Designing a minibinder against dihydroneopterin aldolase

The target is dihydroneopterin aldolase, an enzyme of folate biosynthesis, from a Verrucomicrobiales bacterium; the sequence may cover just one domain.

Target sequence: MSDKITIEDLEVNFHIGVPDEERSKAQKLLITVEMQLNLEPSALNDDLNKTIDYFEVSQAIKNLGENRSWSLIETLGNNICRLILNNFKPKSVRVVVKKFILKDTRWVSIEMTRNEN

The starting binder has 93 residues: GKEEREKKAAELLAKYADVFKKLAEKANKGELNDLDEKAYFALASVFALIKILAELPEEALPDYVKRHNKRYEKARKIVEEYKKEAKKEEKKQ

Predicted structure:
């Protein structure tokens, strides 16, 4: 299946990092989400009940940061995958988390893909 | 209107805010079990629904509520199961 919904570079400000000083202040991350699902059922009849609401997904991701911190962007990425699989039910989700901590590069990132089942 | 919906959304968010905060604190410690995790992600999703409902134009509300009611009820059941099990754990201590 190649149909997908993409949220590209959703900006969040989360507490993340292994050093305590880094984690104590919110820092900008960019989160990309690709959700694989068959788009034909929604597209055929303009049927909102047959698709995934990307507004809702974006807001749900932002809510993960409330009273929450992480050491690793890998853990955040895994949390986002599980949030999406459990509550939005795409066939597959790919998550990229970009972090802007190193001076000599545009970003460091992780990318992971998880499938239903 | 919109002001009344924002007040209602704030009331619903406040209803579950303590549970969500406690689950986030458990997550910070790496202590979520399977039910905790389901509740944590279900609440993140439900809060998204509530916040969107506060911001939608009036004419979109009936269709949006109808589309999302089933998901809201499923999430509420997960949160109730979590609360029931958390209460059992408190009594064991």
């Amino acid at each position: 299946m190649s149909d997908k919904i993409t949220i590209e570079d959703l900006e969040v400000n989360f507490h993340i990092g292994v050093p305590d000083e880094e984690r104590s202040k919110a820092q900008k991350l960019l989160i990309t989400v690709e959700m694989q699902l068959n788009l034909e059922p929604s597209a055929l009849n303009d049927d909102l009940n047959k698709t995934i609401d990307y507004f809702e997904v974006s807001q749900a991701i932002k809510n993960l940061g409330e009273n929450r911190s992480w050491s690793l962007i890998e853990t955040l990425g895994n949390n986002i995958c599980r949030l999406i699989l459990n509550n939005f039910k795409p066939k597959s989700v790919r998550v990229v988390v970009k972090k802007f901590i190193l001076k000599d590069t545009r970003w460091v990132s992780i990318e992971m893909t998880r499938n239903e089942n | 209107g919109k002001e009344e919906r924002e007040k209602k959304a704030a009331e619903l968010l406040a209803k579950y805010a303590d549970v969500f905060k406690k689950l986030a604190e458990k997550a910070n410690k790496g202590e979520l079990n399977d039910l905790d995790e389901k509740a944590y992600f279900a609440l993140a999703s439900v809060f998204a629904l509530i916040k969107i409902l506060a911001e939608l134009p009036e004419e979109a509300l009936p269709d949006y509520v109808k589309r999302h009611n089933k998901r809201y009820e499923k999430a509420r059941k997960i949160v109730e199961e979590y609360k029931k099990e958390a209460k059992k754990e408190e009594k064991k201590q």

The site spans two target helices, one bearing Glu56, Asn63 and Leu64, the other Arg82, Leu83 and Asn87. Nearby loops supply Leu48, Asp53 and the stretch from Glu66 to Ser69. The binder meets this surface with three helices, and every mutation is to the binder. All structures and binding effects here are computed, and none has been measured.

1. Two changes are made, p.Phe47Leu and p.Lys74Ser, and the predicted outcome is essentially no change in binding. In helix 2, residue 47 only grazes target Asn63 with either side chain. In helix 3, Ser74 removes a positive charge near target Lys89. Both positions appear peripheral, and the starting binder remains the best design so far.

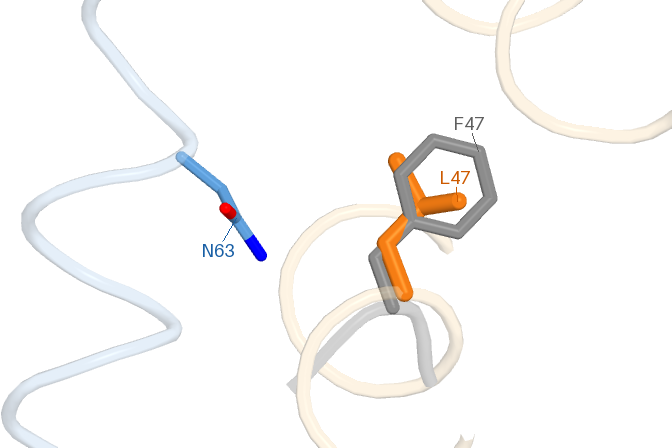
The p.Phe47Leu mutation beside target Asn63, with the old side chain gray, the new one orange and target residues blue. Each close-up shows one of several predicted models, with close polar atoms joined by dashes; the description keeps to bonds found in a majority of the models.

2. If p.Ser45Asn and p.Arg67Leu are introduced, the computed verdict is about the same binding. Ser45 in helix 2 rests against target Asn87, and the longer Asn adds hydrogen bonds to that residue and target Glu56. In helix 3, Leu67 still touches target Leu48 but gives up target Asn49. The new bonds bring no evident net gain, and neither mutation is retained.

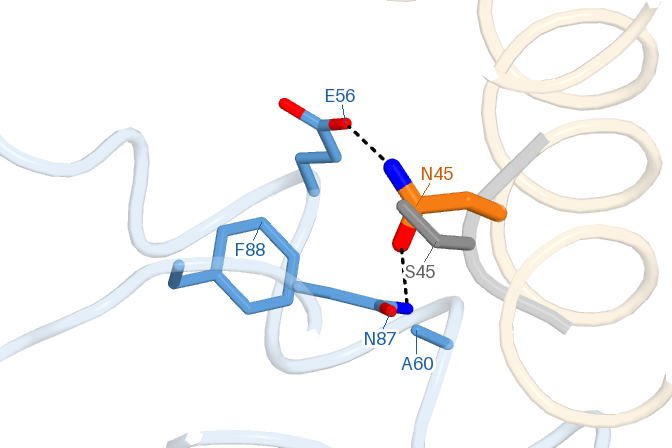
The p.Ser45Asn mutation with target Glu56, Ala60, Asn87 and Phe88.

3. Introduce p.Glu37Arg and p.Phe41Leu and what you get is a steep predicted decline. The mutant cannot be placed reliably, so only the old contacts guide us. In helix 2, Glu37 forms a salt bridge with target Arg82, while Phe41 lies against target Leu64, Asn79, Arg82 and Leu83. Charge repulsion and a smaller hydrophobic side chain could both contribute. The pair is discarded.

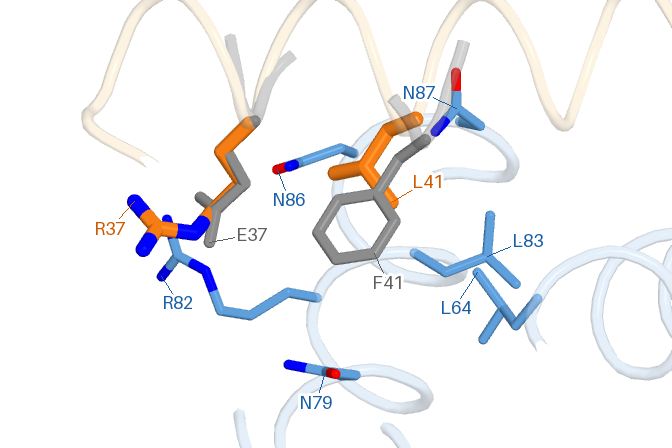
The p.Phe41Leu and p.Glu37Arg mutations laid onto the earlier design's pose, near target Leu64, Arg82 and Leu83.

4. The expectation is that p.Lys21Leu, p.Ala48Val and p.Arg67Tyr greatly weaken binding. Leu21 in helix 1 still meets target Asn67, and Val48 in helix 2 still meets target Glu56, Gln59 and Ala60. Tyr67 loses target Leu48, and binder Lys51 leaves target Gln59. Branched Val may crowd a close approach between helices, but the contacts do not explain so large a fall. None is kept.

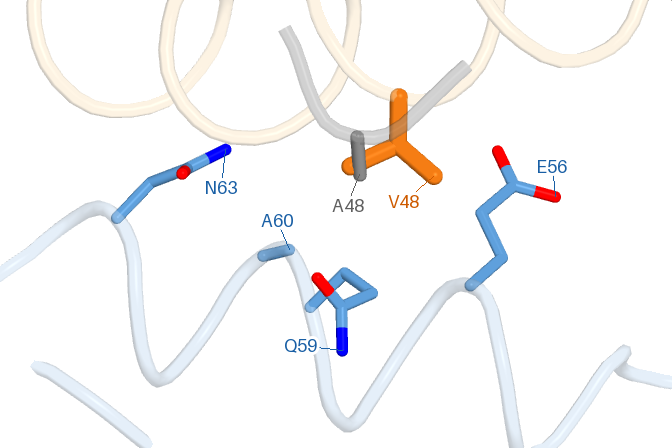
The p.Ala48Val mutation with target Glu56, Gln59, Ala60 and Asn63.

5. The next changes are p.Lys21Tyr, p.Ala44His and p.Lys74His, and modelled binding stays about level. Tyr21 keeps touching target Asn67, and His74 makes no lasting contact. In helix 2, Ala44 offers target Asn63 only a backbone hydrogen bond, whereas His bonds to it and also reaches target Leu64 and Leu83. Binder Phe20 and Ala24 lose contacts, perhaps offsetting this. The starting binder stays.

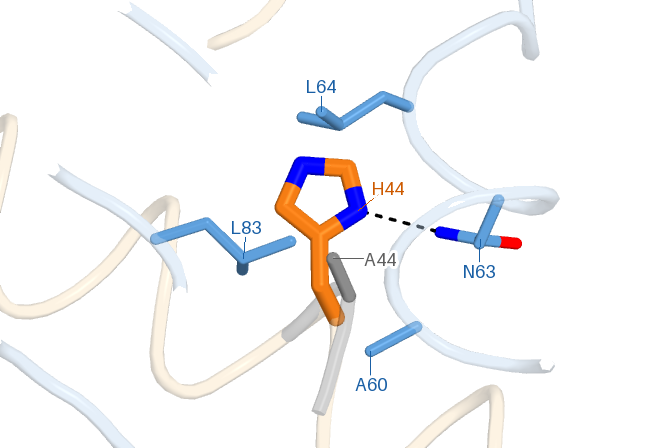
The p.Ala44His mutation with target Ala60, Asn63, Leu64 and Leu83.

6. If p.Ser45Asn, p.Asp63Gly and p.His68Lys are introduced, the predicted verdict is improvement. Asn45 again hydrogen-bonds to target Glu56 and Asn87. In helix 3, His68 only brushes target Asp53 and Glu56, whereas the long, positive Lys forms salt bridges with both. Binder position 63 has no persistent contact before or after. Charge pairing is a plausible reason, though no mutation is isolated. All three carry forward in the best design so far.

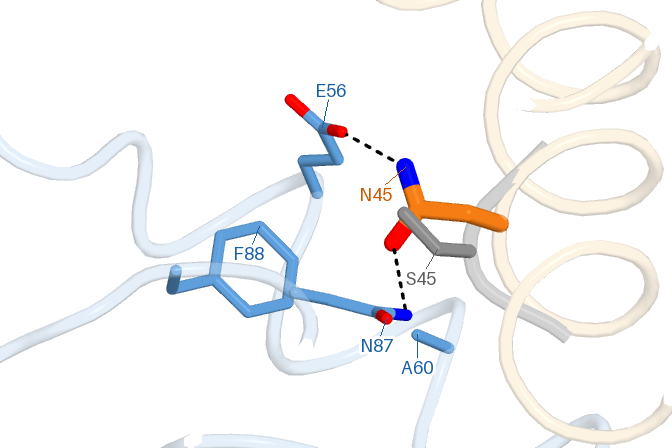
The p.Ser45Asn mutation among target Glu56, Ala60, Asn87 and Phe88.

7. Introduce p.Lys21Asp, p.Asn28Glu and p.Leu49Tyr and predicted binding drops sharply. No dependable pose emerges. Beforehand, Lys21 touches target Asn67, Leu49 in helix 2 touches target Glu56, and Asn28 in helix 1 hydrogen-bonds to target Arg68 and the backbone of target Asn67 and Ser69. Glu lacks the amide's hydrogen-bond donor, which may matter here. The mutant is set aside.

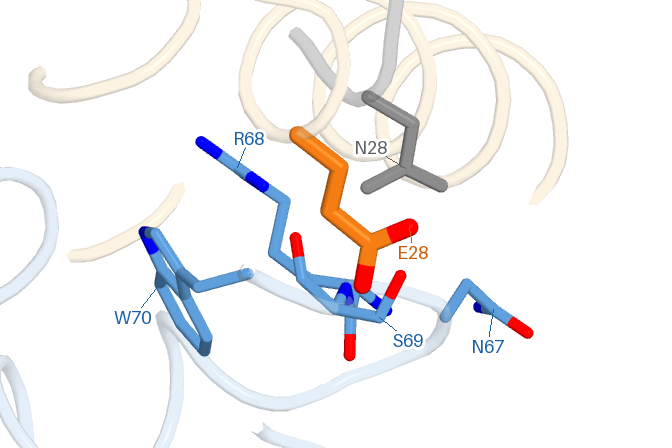
The p.Asn28Glu mutation laid onto the earlier design's pose, beside target Asn67, Arg68, Ser69 and Trp70.

8. The calculation suggests that p.Lys21Met and p.Ala27His severely weaken binding. Again the binder's position is uncertain. In the best design so far, Lys21 and Ala27 of helix 1 lie against target Asn67 and Arg68, respectively. Since mutant 5 tolerates Tyr21, crowding by the His27 ring seems the likelier cause. Neither mutation goes forward.

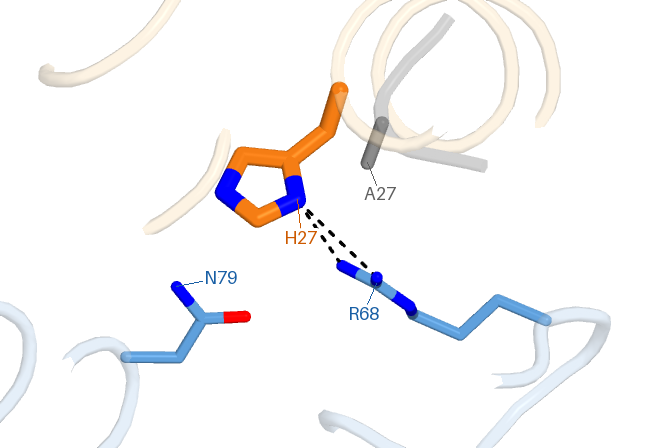
The p.Ala27His mutation with target Arg68 and Asn79.

9. The binder receives p.Ala27Leu and p.Tyr64Phe, and the predicted outcome is a large decline. Leu27 still touches target Arg68. In helix 3, Phe64 lacks Tyr's hydroxyl and loses a faint contact with target Asp53, while binder Asn45 separates from target Asn87. Extra bulk at position 27 might shift the binder, although the contacts do not establish this. The pair is dropped.

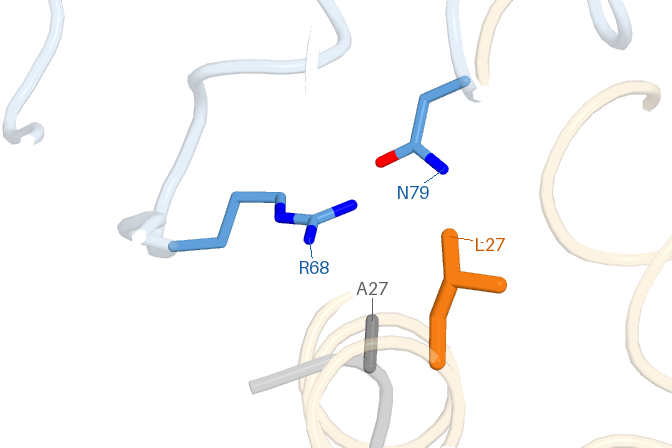
The p.Ala27Leu mutation near target Arg68 and Asn79.

10. If p.Ala27Ile and p.Asn28Tyr are introduced, the computed verdict is major impairment. Ile27 stays against target Arg68, but Tyr28 loses all of Asn's contacts with the target loop from Asn67 to Ser69. The ring is probably too large to place its polar group where the compact amide sits. Both mutations are rejected.

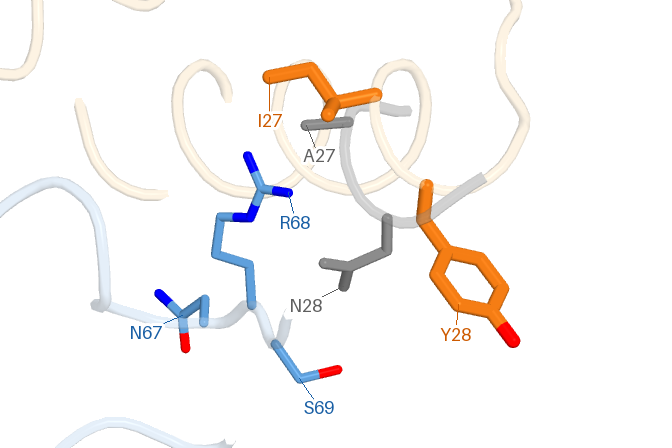
The p.Asn28Tyr and p.Ala27Ile mutations with target Asn67, Arg68 and Ser69.

11. Introduce p.Asn28Leu and p.Lys68Arg and what you get is much weaker predicted binding. Binder Arg68 preserves the salt bridges to target Asp53 and Glu56. Leu28, similar to Asn in size, touches target Arg68 and Ser69, but its side chain cannot hydrogen-bond. This suggests that filling the space is not enough at position 28. The best design so far stands.

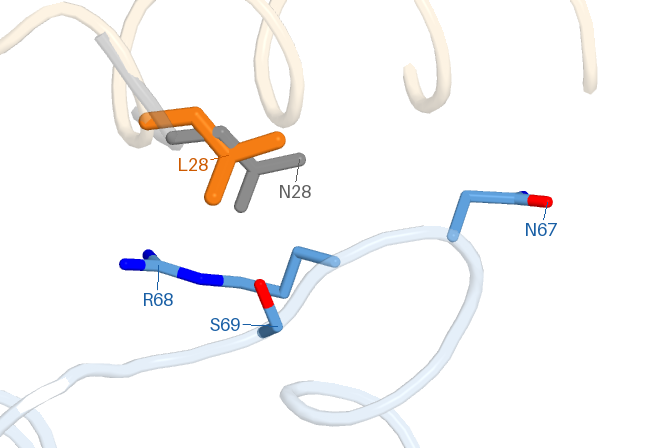
The p.Asn28Leu mutation with target Asn67, Arg68 and Ser69.

12. The expectation is that p.Asp36Glu, p.Asn45Thr and p.Lys68His leave binding roughly unchanged. Position 36 in helix 2 stays clear of the target. Thr45 keeps the hydrogen bond to target Asn87 but loses the one to target Glu56. His68 replaces the salt bridges to target Asp53 and Glu56 with hydrogen bonds. Other polar partners apparently suffice, so Lys68 alone may not explain mutant 6. Nothing is adopted.

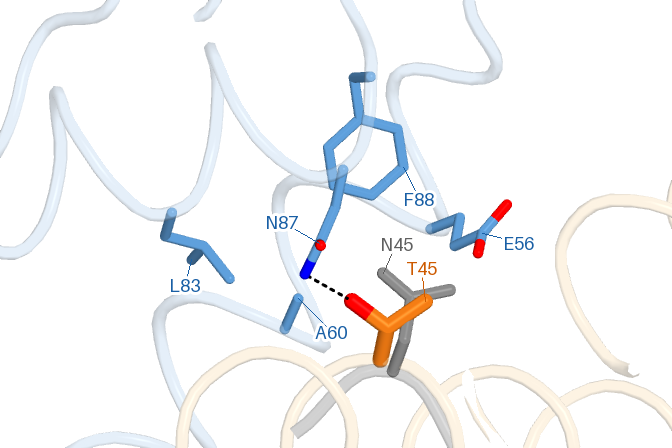
The p.Asn45Thr mutation with target Glu56, Asn87 and Phe88.

13. The changes are p.Glu37Gln and p.Arg71Tyr, and the modelled outcome is a steep decline. Neutral Gln37 loses the salt bridge to target Arg82. In helix 3, Arg71 pairs with target Glu56, bonds to the backbone of target Asn87 and leans on target Phe88; Tyr merely skims that Asn87. Binder Asn45 also loses its hydrogen bonds. Either charge loss could be responsible, and neither mutation survives.

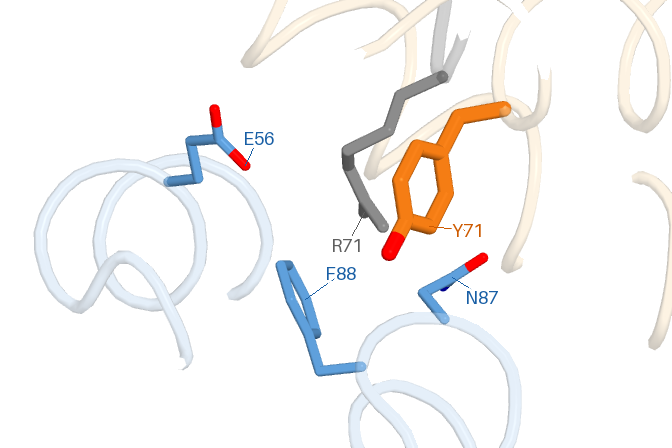
The p.Arg71Tyr mutation with target Glu56, Asn87 and Phe88.

14. If p.Asn28His, p.Asn45Gln and p.Arg71Lys are introduced, binding is predicted to be heavily impaired. His28 retains only the bond to the backbone of target Ser69, and Gln45 only the bond to target Glu56. Lys71 still pairs with that Glu56 but misses target Asn87 and Phe88. Similar chemistry seems unable to reproduce the original bridging geometry. The mutant is discarded.

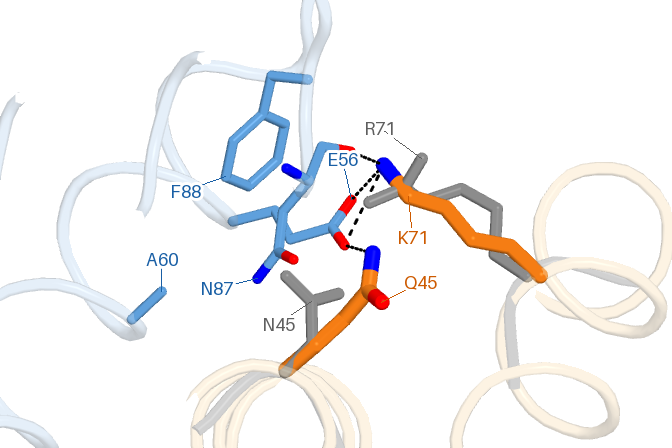
The p.Arg71Lys and p.Asn45Gln mutations with target Glu56, Asn87 and Phe88.

15. Introduce p.Phe41Glu, p.Lys68Arg and p.Arg71Asn and computed binding falls a long way. Glu41 gains a salt bridge to target Arg82 but loses the ring's contacts with target Leu64 and Asn86. Binder Arg68 and Asn71 both lack stable contacts. The new charge pair probably cannot repay the lost packing and the missing helix 3 salt bridges. None is retained.

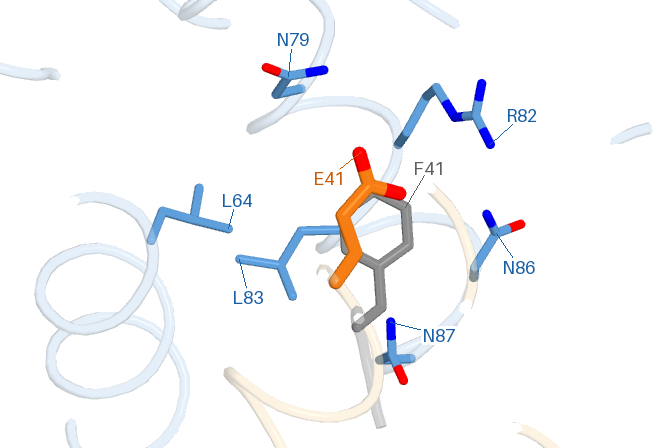
The p.Phe41Glu mutation with target Leu64, Arg82, Leu83 and Asn86.

16. The prediction is that p.Lys21Ala, p.Glu37Asp and p.Phe41Leu weaken binding. Ala21 hardly reaches target Asn67. Asp37 keeps the salt bridge to target Arg82, while Leu41 holds target Arg82 and Leu83 but loses target Leu64 and Asn86. The decline is milder than in mutant 3, which also has Leu41, perhaps because position 37 stays negative. The mutant is set aside.

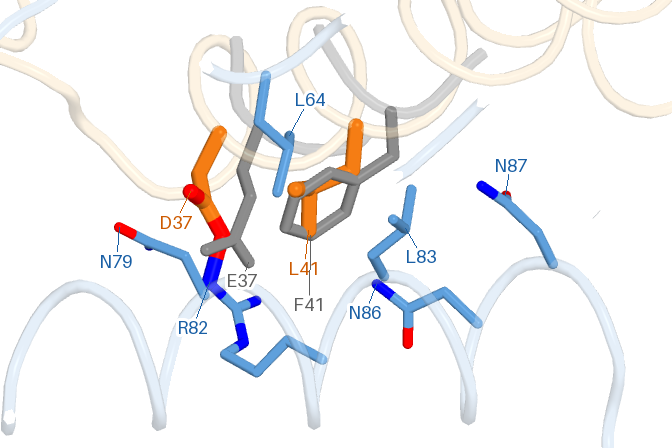
The p.Phe41Leu and p.Glu37Asp mutations with target Leu64, Arg82, Leu83 and Asn86.

17. The binder receives p.Leu61Asn and p.Arg67Leu, and the predicted outcome is an improvement. In a binder loop, Asn61 lightly touches target Leu48, where Leu61 makes no regular contact. Leu67 replaces Arg against that same hydrophobic residue, a plausible match. Binder Asn45 also reaches target Phe88, and binder Tyr64 bonds to target Asp53. Because mutant 2 contains Leu67 without a gain, the benefit may depend on Asn61 or the background. Both mutations join the best design so far.

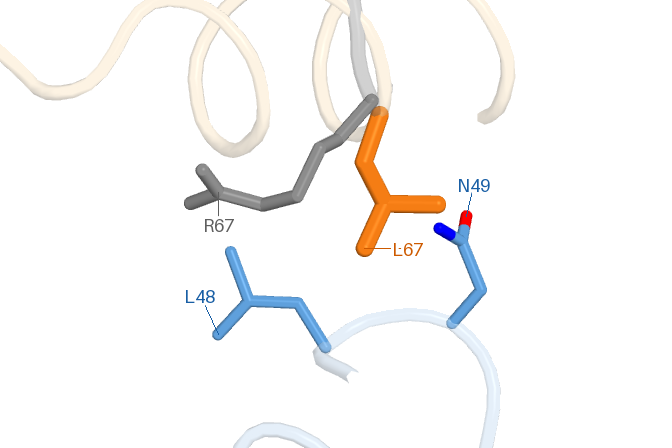
The p.Arg67Leu mutation with target Leu48 and Asn49.

18. If p.Ala27Arg and p.Phe41Tyr are introduced, the modelled verdict is severe impairment. Tyr41 preserves Phe's contacts. Arg27, however, puts a bulky positive group beside target Arg68, and binder Phe20 and Lys21 lose their hold on the target. Crowding and repulsion may displace helix 1, though a cost from the added hydroxyl cannot be excluded. Neither is kept.

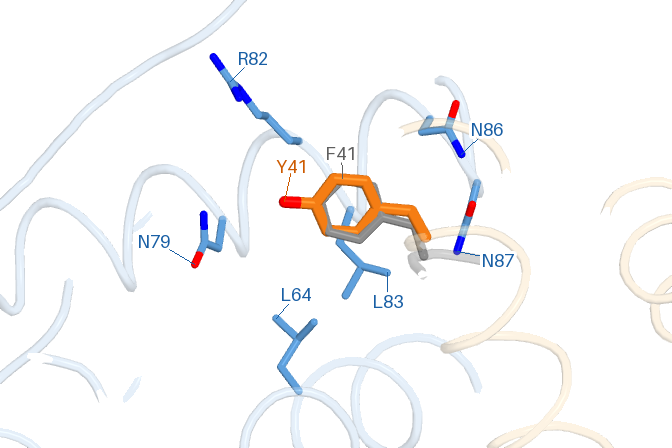
The p.Phe41Tyr mutation with target Leu64, Arg82, Leu83 and Asn86.

19. Introduce p.Asn28Ser and p.Glu37Tyr and what you get is a decline in predicted binding. The short Ser28 bonds to the backbone of target Ser69 but loses target Asn67 and Arg68. Tyr37 lies against target Arg82 without a salt bridge. Each seems only a partial substitute, and the pair is dropped.

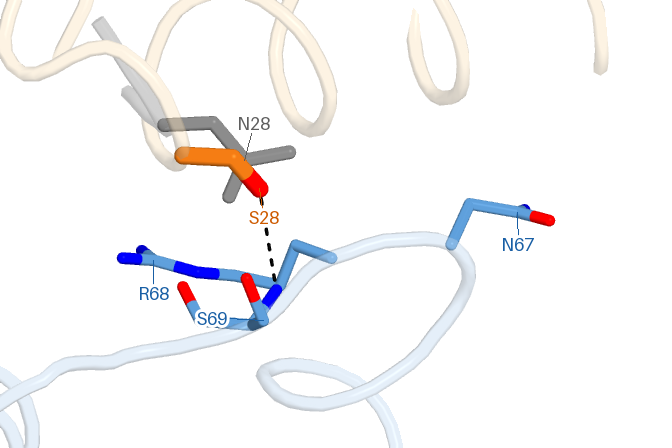
The p.Asn28Ser mutation with target Asn67, Arg68 and Ser69.

Mutant 17 is the overall best, carrying p.Ser45Asn, p.Leu61Asn, p.Asp63Gly, p.Arg67Leu and p.His68Lys. It is predicted to bind far better than the starting design, with a confidently modelled interface.

Final sequence: GKEEREKKAAELLAKYADVFKKLAEKANKGELNDLDEKAYFALANVFALIKILAELPEEANPGYVKLKNKRYEKARKIVEEYKKEAKKEEKKQ

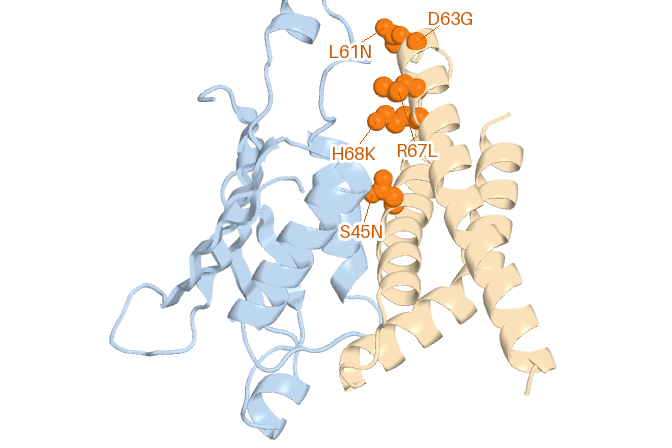
The whole final complex, with the target pale blue, the binder pale orange and side chains that differ from the start as orange spheres.

What does this target want? Since the mutations come in groups, each preference is an inference. In binder helix 1, the predictions favor a small Ala27 against target Arg68 and an Asn28 amide bonding to the target loop from Asn67 to Ser69. In helix 2, they favor an acidic residue 37 facing target Arg82, Phe41 across target Leu64 and Leu83, and a compact polar residue 45, Asn or Thr, near target Asn87.

In binder helix 3, they favor Arg71 linking target Glu56, Asn87 and Phe88, and a polar partner for target Asp53 and Glu56 at position 68, either Lys or His. Binder Leu67 against target Leu48 is favored in company with Asn61. Binder positions 36, 44, 47 and 74 appear more forgiving. The predictions argue against bulk at binder position 27 and possibly 48, removing or reversing the charge at 37, and replacing Asn28, Phe41 or Arg71, even with a close chemical relative.